Client: What is the target, and where does the binder sit?

Consultant: It is a DUF306 domain-containing protein from unclassified Acidobacteriota. The site spans several strands and adjoining loops, mixing hydrophobic residues and glycines with charged side chains.

Client: The target sequence is: MIERLGLLSMLLLAPLVAPARAADVTGTWRVTISRADGTITGKASLKQTGDKVTGWVGPSENDPIPVTGILKGNKLTLKTSPQPGRTVAFDKCDVTVNGDKMVGTIDSDKGKIEFVRSTP

My starting minibinder, 85 residues long, is: QKPDTPEDIKNKFNWGIYLGVRKYGKEYKKLVGPKNLKYKGFKKYLYKKLEKFIKDMKKKYPDFKVSYEVIDNFILLKYKVLKAQ

Here is the predicted structure of the unmutated complex.
Amino acid sequence: MIERLGLLSMLLLAPLVAPARAADVTGTWRVTISRADGTITGKASLKQTGDKVTGWVGPSENDPIPVTGILKGNKLTLKTSPQPGRTVAFDKCDVTVNGDKMVGTIDSDKGKIEFVRSTP
Amino acid sequence: QKPDTPEDIKNKFNWGIYLGVRKYGKEYKKLVGPKNLKYKGFKKYLYKKLEKFIKDMKKKYPDFKVSYEVIDNFILLKYKVLKAQ
């Protein structure tokens, strides 16, 4: 019972021996965030340097909410930077990167999030 | 700074409702009325009521005006209703 700890989802990824880290989350993205009670769409711009990721997520580029995170293999964790006096759309998200899509959950599985790479 | 596009404006509106419920939950329901609506039903209800209300008021009062105030992370949308005297 290796507990489902090693979850089957890890096995679904192309053998995590992905060729050199050519995959790069740098770029602009359309974001969809869904909770049981509603869905919103927004935008993101991310920059990857090594395994570190920085950027923003928000309803528009004029309202950027900073995020930072770490990419390990094809798993990206982003955290919203502290915003005093400001409510944010999620505190943390965990997504699996697959080319031009990243799909996962927010705030310990309290919702879903999807990023789709957008072209300028 | 670039102007917001129509998509940006729509996103800001929906984000405001989403964040308001996330921040205020139960209190937000108390402030705006319907006791039995869940967040999803509340957002849909509010949006449809605002559209219908504005349409109905402009039909009856051509000088009717409404504004939105975006407060705290785009969120607590208030509208002001000015009636003809």

How are replacements judged?

Consultant: Each is compared with the incumbent, the best design so far. Every structure and every verdict on binding is computed, not measured.

Client: What about changing binder aspartate 63 to asparagine?

Consultant: This loop residue has no steady contact with the target. The prediction is essentially unchanged. Asparagine makes no contact either, so the starting design stays.

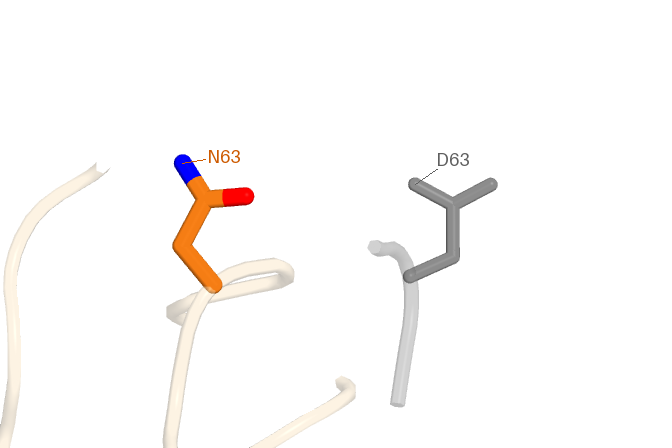
Binder aspartate 63 to asparagine, with the old side chain gray and the new one orange; target residues, blue when shown, are too distant here. In every panel, a dashed line is a polar contact in that particular model; the text follows the consensus of the predictions, so the two can differ.

Client: And lysine 12 to arginine, in the first helix?

Consultant: Lys12 rests against target Pro59 and forms a salt bridge with target Asp63. Neither gain nor loss is predicted, and lysine stays. Arginine keeps both contacts and adds a hydrogen bond to target Ser60, suggesting that either long, positive side chain serves.

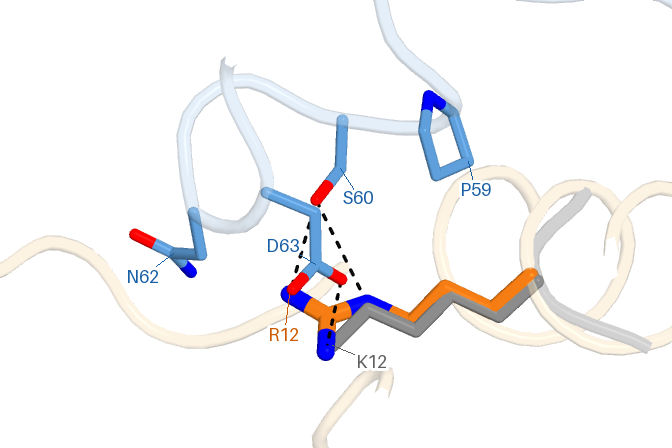
Lysine 12 to arginine, beside target Pro59, Ser60 and Asp63.

Client: Tyrosine 18 to valine?

Consultant: Tyr18, on the same helix, lies against target Ile33, Arg35, Ile40 and Ala89, hydrogen bonding to the Ala89 backbone. This is a large predicted loss. No reliable pose emerges; presumably short, branched valine cannot span the surface the ring covers.

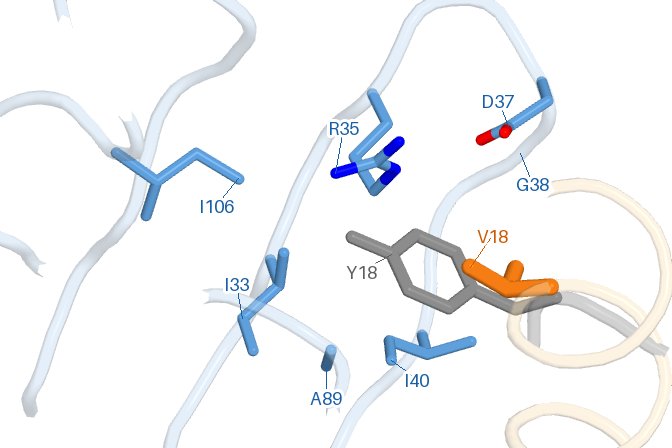
Tyrosine 18 to valine, among target Ile33, Arg35, Ile40 and Ala89.

Client: How does asparagine 11 to glutamate fare?

Consultant: Asn11, also on the first helix, hydrogen bonds to target Thr41 and the backbone of target Pro59. A predicted loss follows, with the binder's placement uncertain. Glutamate is longer and lacks the amide's hydrogen bond donor, which may explain it.

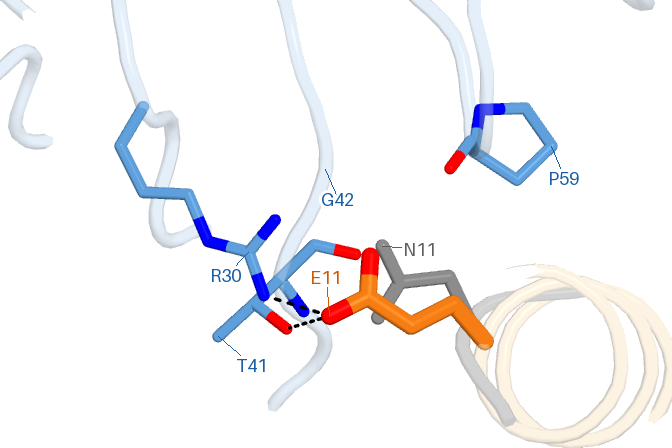
Asparagine 11 to glutamate, near target Thr41 and Pro59.

Client: Tyrosine 39 to histidine, in the second helix?

Consultant: Tyr39 has no lasting target contact. The replacement brings a predicted gain and joins the incumbent. His39 also stays off the target. Elsewhere, binder Asn14 meets target Ile40, while binder Arg22 loses salt bridges to target Asp91 and Asp107. These shifts do not clearly explain the gain.

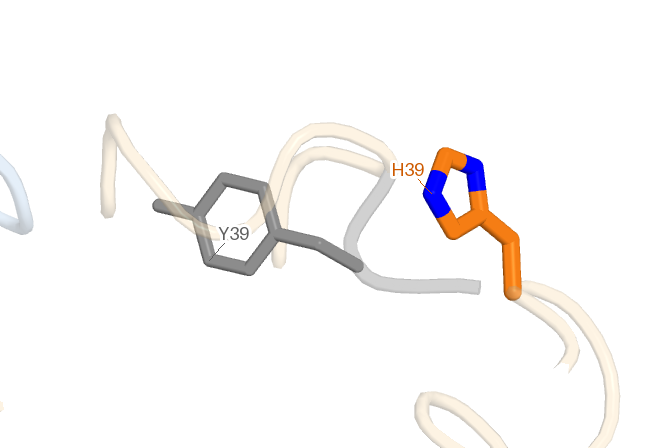
Tyrosine 39 to histidine, with no target residue nearby.

Client: What about tyrosine 18 to phenylalanine?

Consultant: Tyr18 now hydrogen bonds to target Arg35 and touches target Gly38 and Ile40. The trial ends in a predicted loss. Phenylalanine keeps the packing and adds target Ile33, but the hydrogen bond goes, as does binder Asn14's contact. The hydroxyl may matter in this setting.

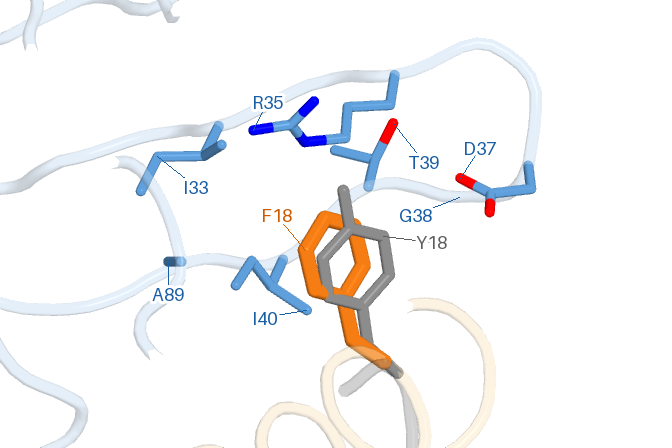
Tyrosine 18 to phenylalanine, among target Ile33, Arg35, Gly38 and Ile40.

Client: Lysine 2 to phenylalanine?

Consultant: In the opening loop, Lys2 leans on target Glu61, and its backbone hydrogen bonds to target Asn62. The predicted loss is large, leaving no trustworthy pose. An aromatic ring probably suits this polar, acidic loop poorly.

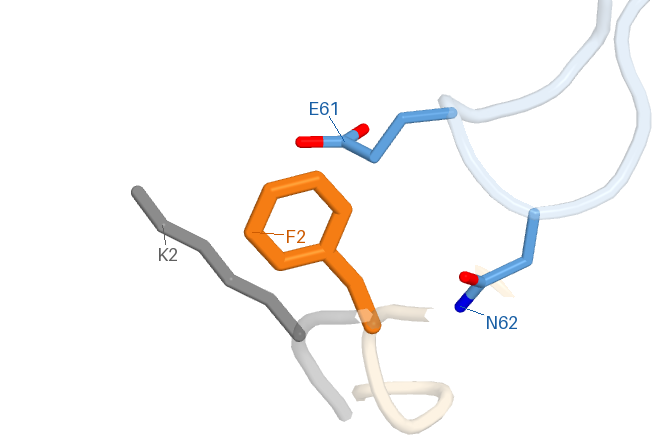
Lysine 2 to phenylalanine, beside target Glu61 and Asn62.

Client: Lysine 10 to glutamate?

Consultant: Lys10 sits on the first helix without engaging the target. This gives a predicted gain, and Glu10 is carried forward with His39. It has no target partner either, though binder Tyr18 gains contact with target Asp37 and binder Asn14 leaves target Ile40. Any benefit seems indirect, perhaps through the helix's charge balance.

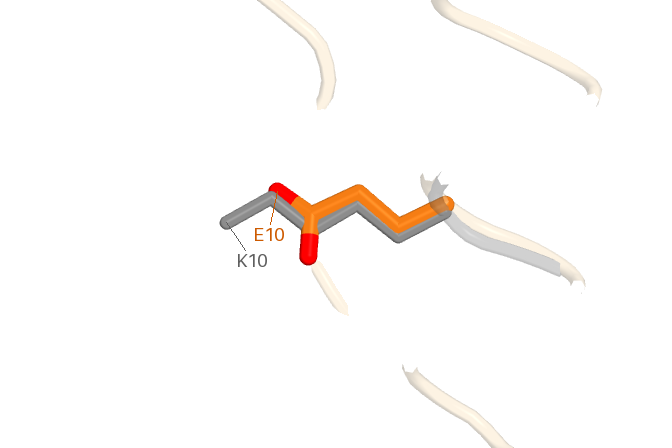
Lysine 10 to glutamate, with no target residue in range.

Client: How about aspartate 4 to asparagine?

Consultant: Asp4, in the opening loop, hydrogen bonds to target Asn62. A loss is predicted. That bond survives and binder Gln1 settles against the same residue, but binder Tyr18 parts from target Asp37. The local contacts leave the preference for aspartate unexplained.

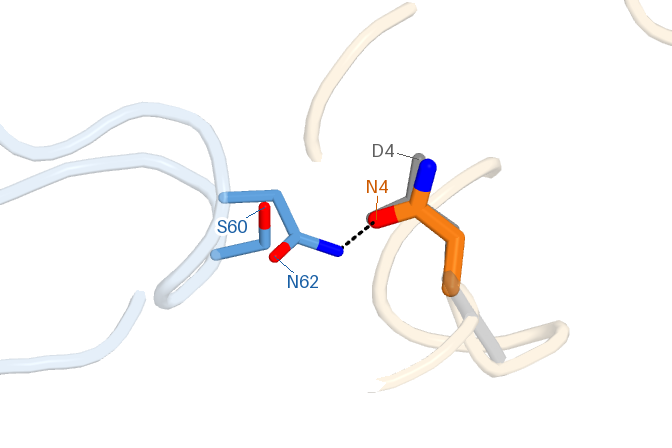
Aspartate 4 to asparagine, near target Ser60 and Asn62.

Client: Glutamate 7 to arginine?

Consultant: Glu7, on the first helix, only grazes target Arg30 and Lys43. The result is a large predicted loss. Arginine puts a positive charge beside target Arg30, so repulsion is a likely cause. Farther along, binder Tyr18 shifts its packing and binder Arg22 loses a salt bridge to target Asp37.

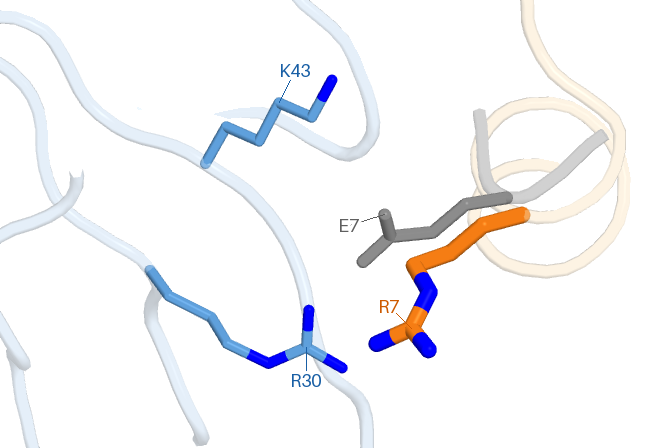
Glutamate 7 to arginine, beside target Arg30 and Lys43.

Client: In the third helix, leucine 76 to tyrosine?

Consultant: Leu76 lies against target Asp37. Here the predicted loss is large. Tyrosine holds no steady contact, and binder Lys12 loses its salt bridge to target Asp63, among other shifts. The bulky ring may alter how the binder sits.

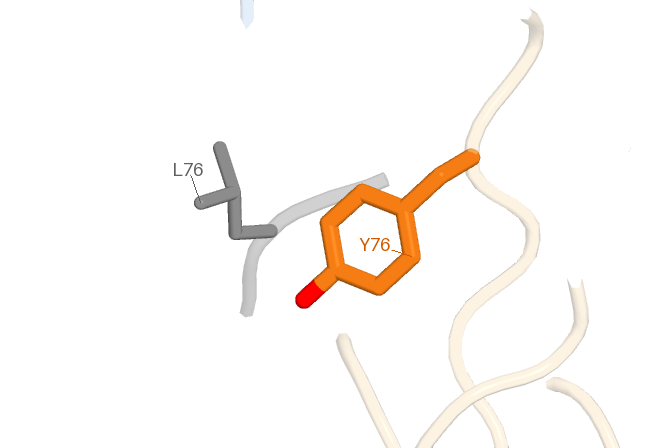
Leucine 76 to tyrosine, with no target residue close enough to show.

Client: And leucine 76 to lysine?

Consultant: Again the leucine starts against target Asp37. A large predicted gain puts Lys76 into the incumbent. Lysine has no steady contact, but binder Gln1 engages target Asn62 and binder Phe74 reaches target Gly38, while binder Asn11 loses a hydrogen bond to target Thr41. Tyrosine also gives up leucine's contact, so that alone is no explanation. Positive charge in the general vicinity of target Asp37 may help.

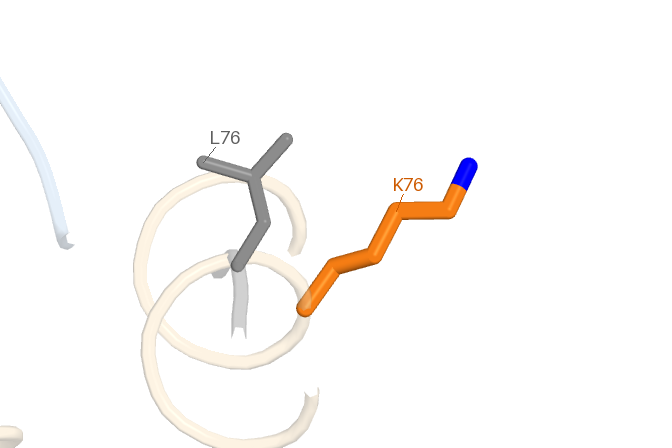
Leucine 76 to lysine, with no target residue nearby.

Client: Next door, leucine 77 to asparagine?

Consultant: Leu77 touches target Asp37. The prediction holds about level, so leucine stays. Asparagine keeps that contact and binder Phe74 adds one with target Ile40, suggesting that position 77 need not be hydrophobic.

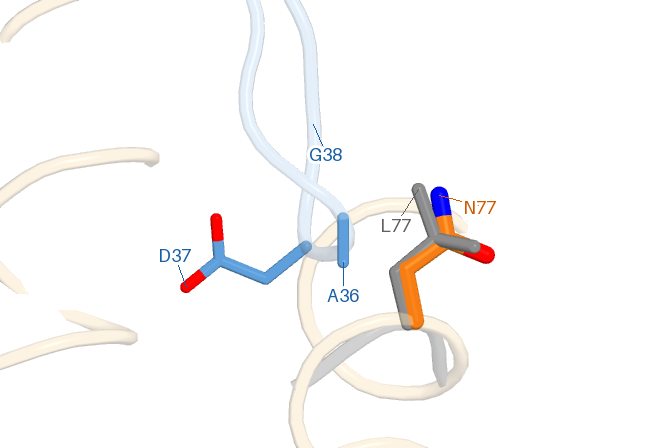
Leucine 77 to asparagine, near target Ala36, Asp37 and Gly38.

Client: What does tyrosine 18 to phenylalanine do in this incumbent?

Consultant: Tyr18 here hydrogen bonds to target Arg35 and Asp37 and covers target Gly38 and Ile40. No appreciable change is predicted, and tyrosine remains. Phenylalanine touches all four without hydrogen bonds. Given the earlier loss, the hydroxyl's value apparently depends on the surrounding design.

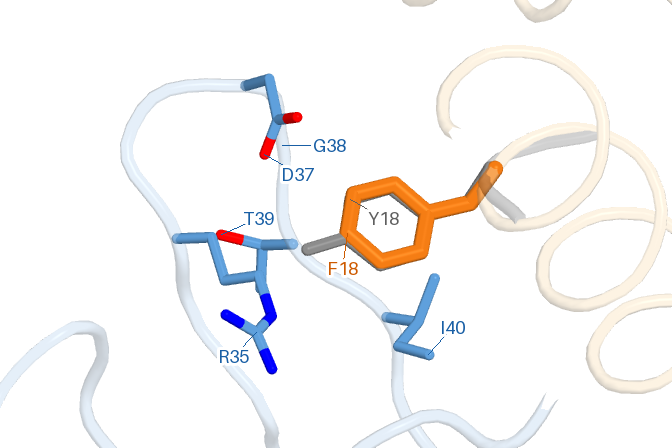
Tyrosine 18 to phenylalanine, among target Arg35, Asp37, Gly38 and Ile40.

Client: Glutamine 1 to histidine?

Consultant: Gln1 sits against target Asn62 and hydrogen bonds to it. The two designs are predicted to be about even, so the incumbent stands. Histidine merely brushes that residue, which suggests this terminal bond contributes little.

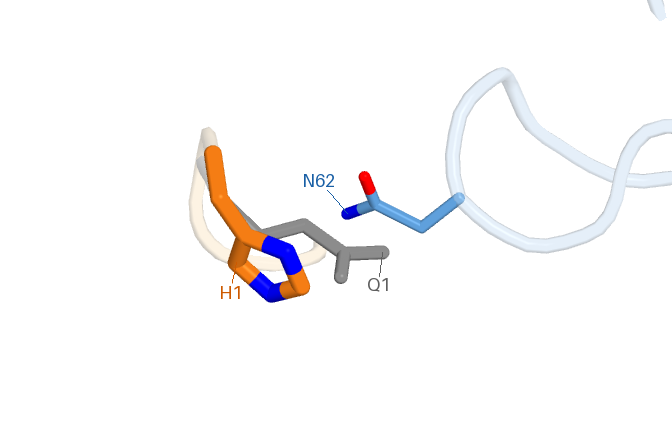
Glutamine 1 to histidine, beside target Asn62.

Client: Leucine 77 to alanine?

Consultant: Leu77 still rests on target Asp37. The prediction scarcely moves, and leucine is kept. Even alanine maintains the contact, so side chain size seems unimportant here.

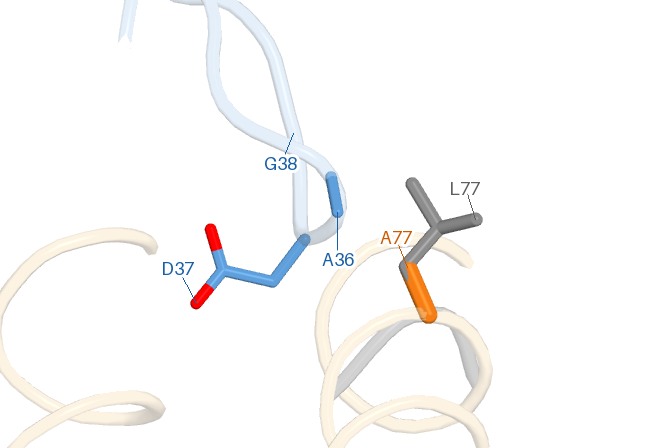
Leucine 77 to alanine, near target Ala36, Asp37 and Gly38.

Client: Which design is best overall?

Consultant: The one combining tyrosine 39 to histidine, lysine 10 to glutamate and leucine 76 to lysine. It shows a large predicted gain over the start, with a confidently modelled interface.

Its sequence is: QKPDTPEDIENKFNWGIYLGVRKYGKEYKKLVGPKNLKHKGFKKYLYKKLEKFIKDMKKKYPDFKVSYEVIDNFIKLKYKVLKAQ

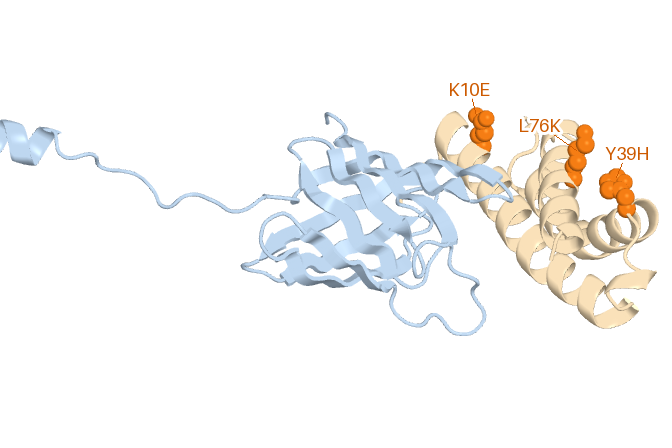
The final complex, with the target pale blue, the binder pale orange and the replaced side chains as orange spheres.

Client: So what does this target want from a binder?

Consultant: The predictions favor an interface built on the binder's first helix. Trp15 covers target Ile33, Ile40, Gly42 and Pro59, and Leu19 covers target Thr87 to Ala89, although no trial tests either. Position 18 favors an aromatic ring, with tyrosine the safer choice, and position 11 favors a small amide that bonds to target backbone.

Around that core, they favor complementary charges: binder Glu7 and Asp8 opposite target Arg30 and Lys43, lysine or arginine at 12 opposite target Asp63, and binder Arg22 and Lys78 opposite target Asp37. The opening loop does better keeping Lys2 and Asp4. Binder Glu10, His39 and Lys76 are favored without steady target contact, while positions 1 and 77 tolerate the replacements tried.

They argue against valine at 18, glutamate at 11, arginine at 7, asparagine at 4, and aromatic rings at 2 or 76.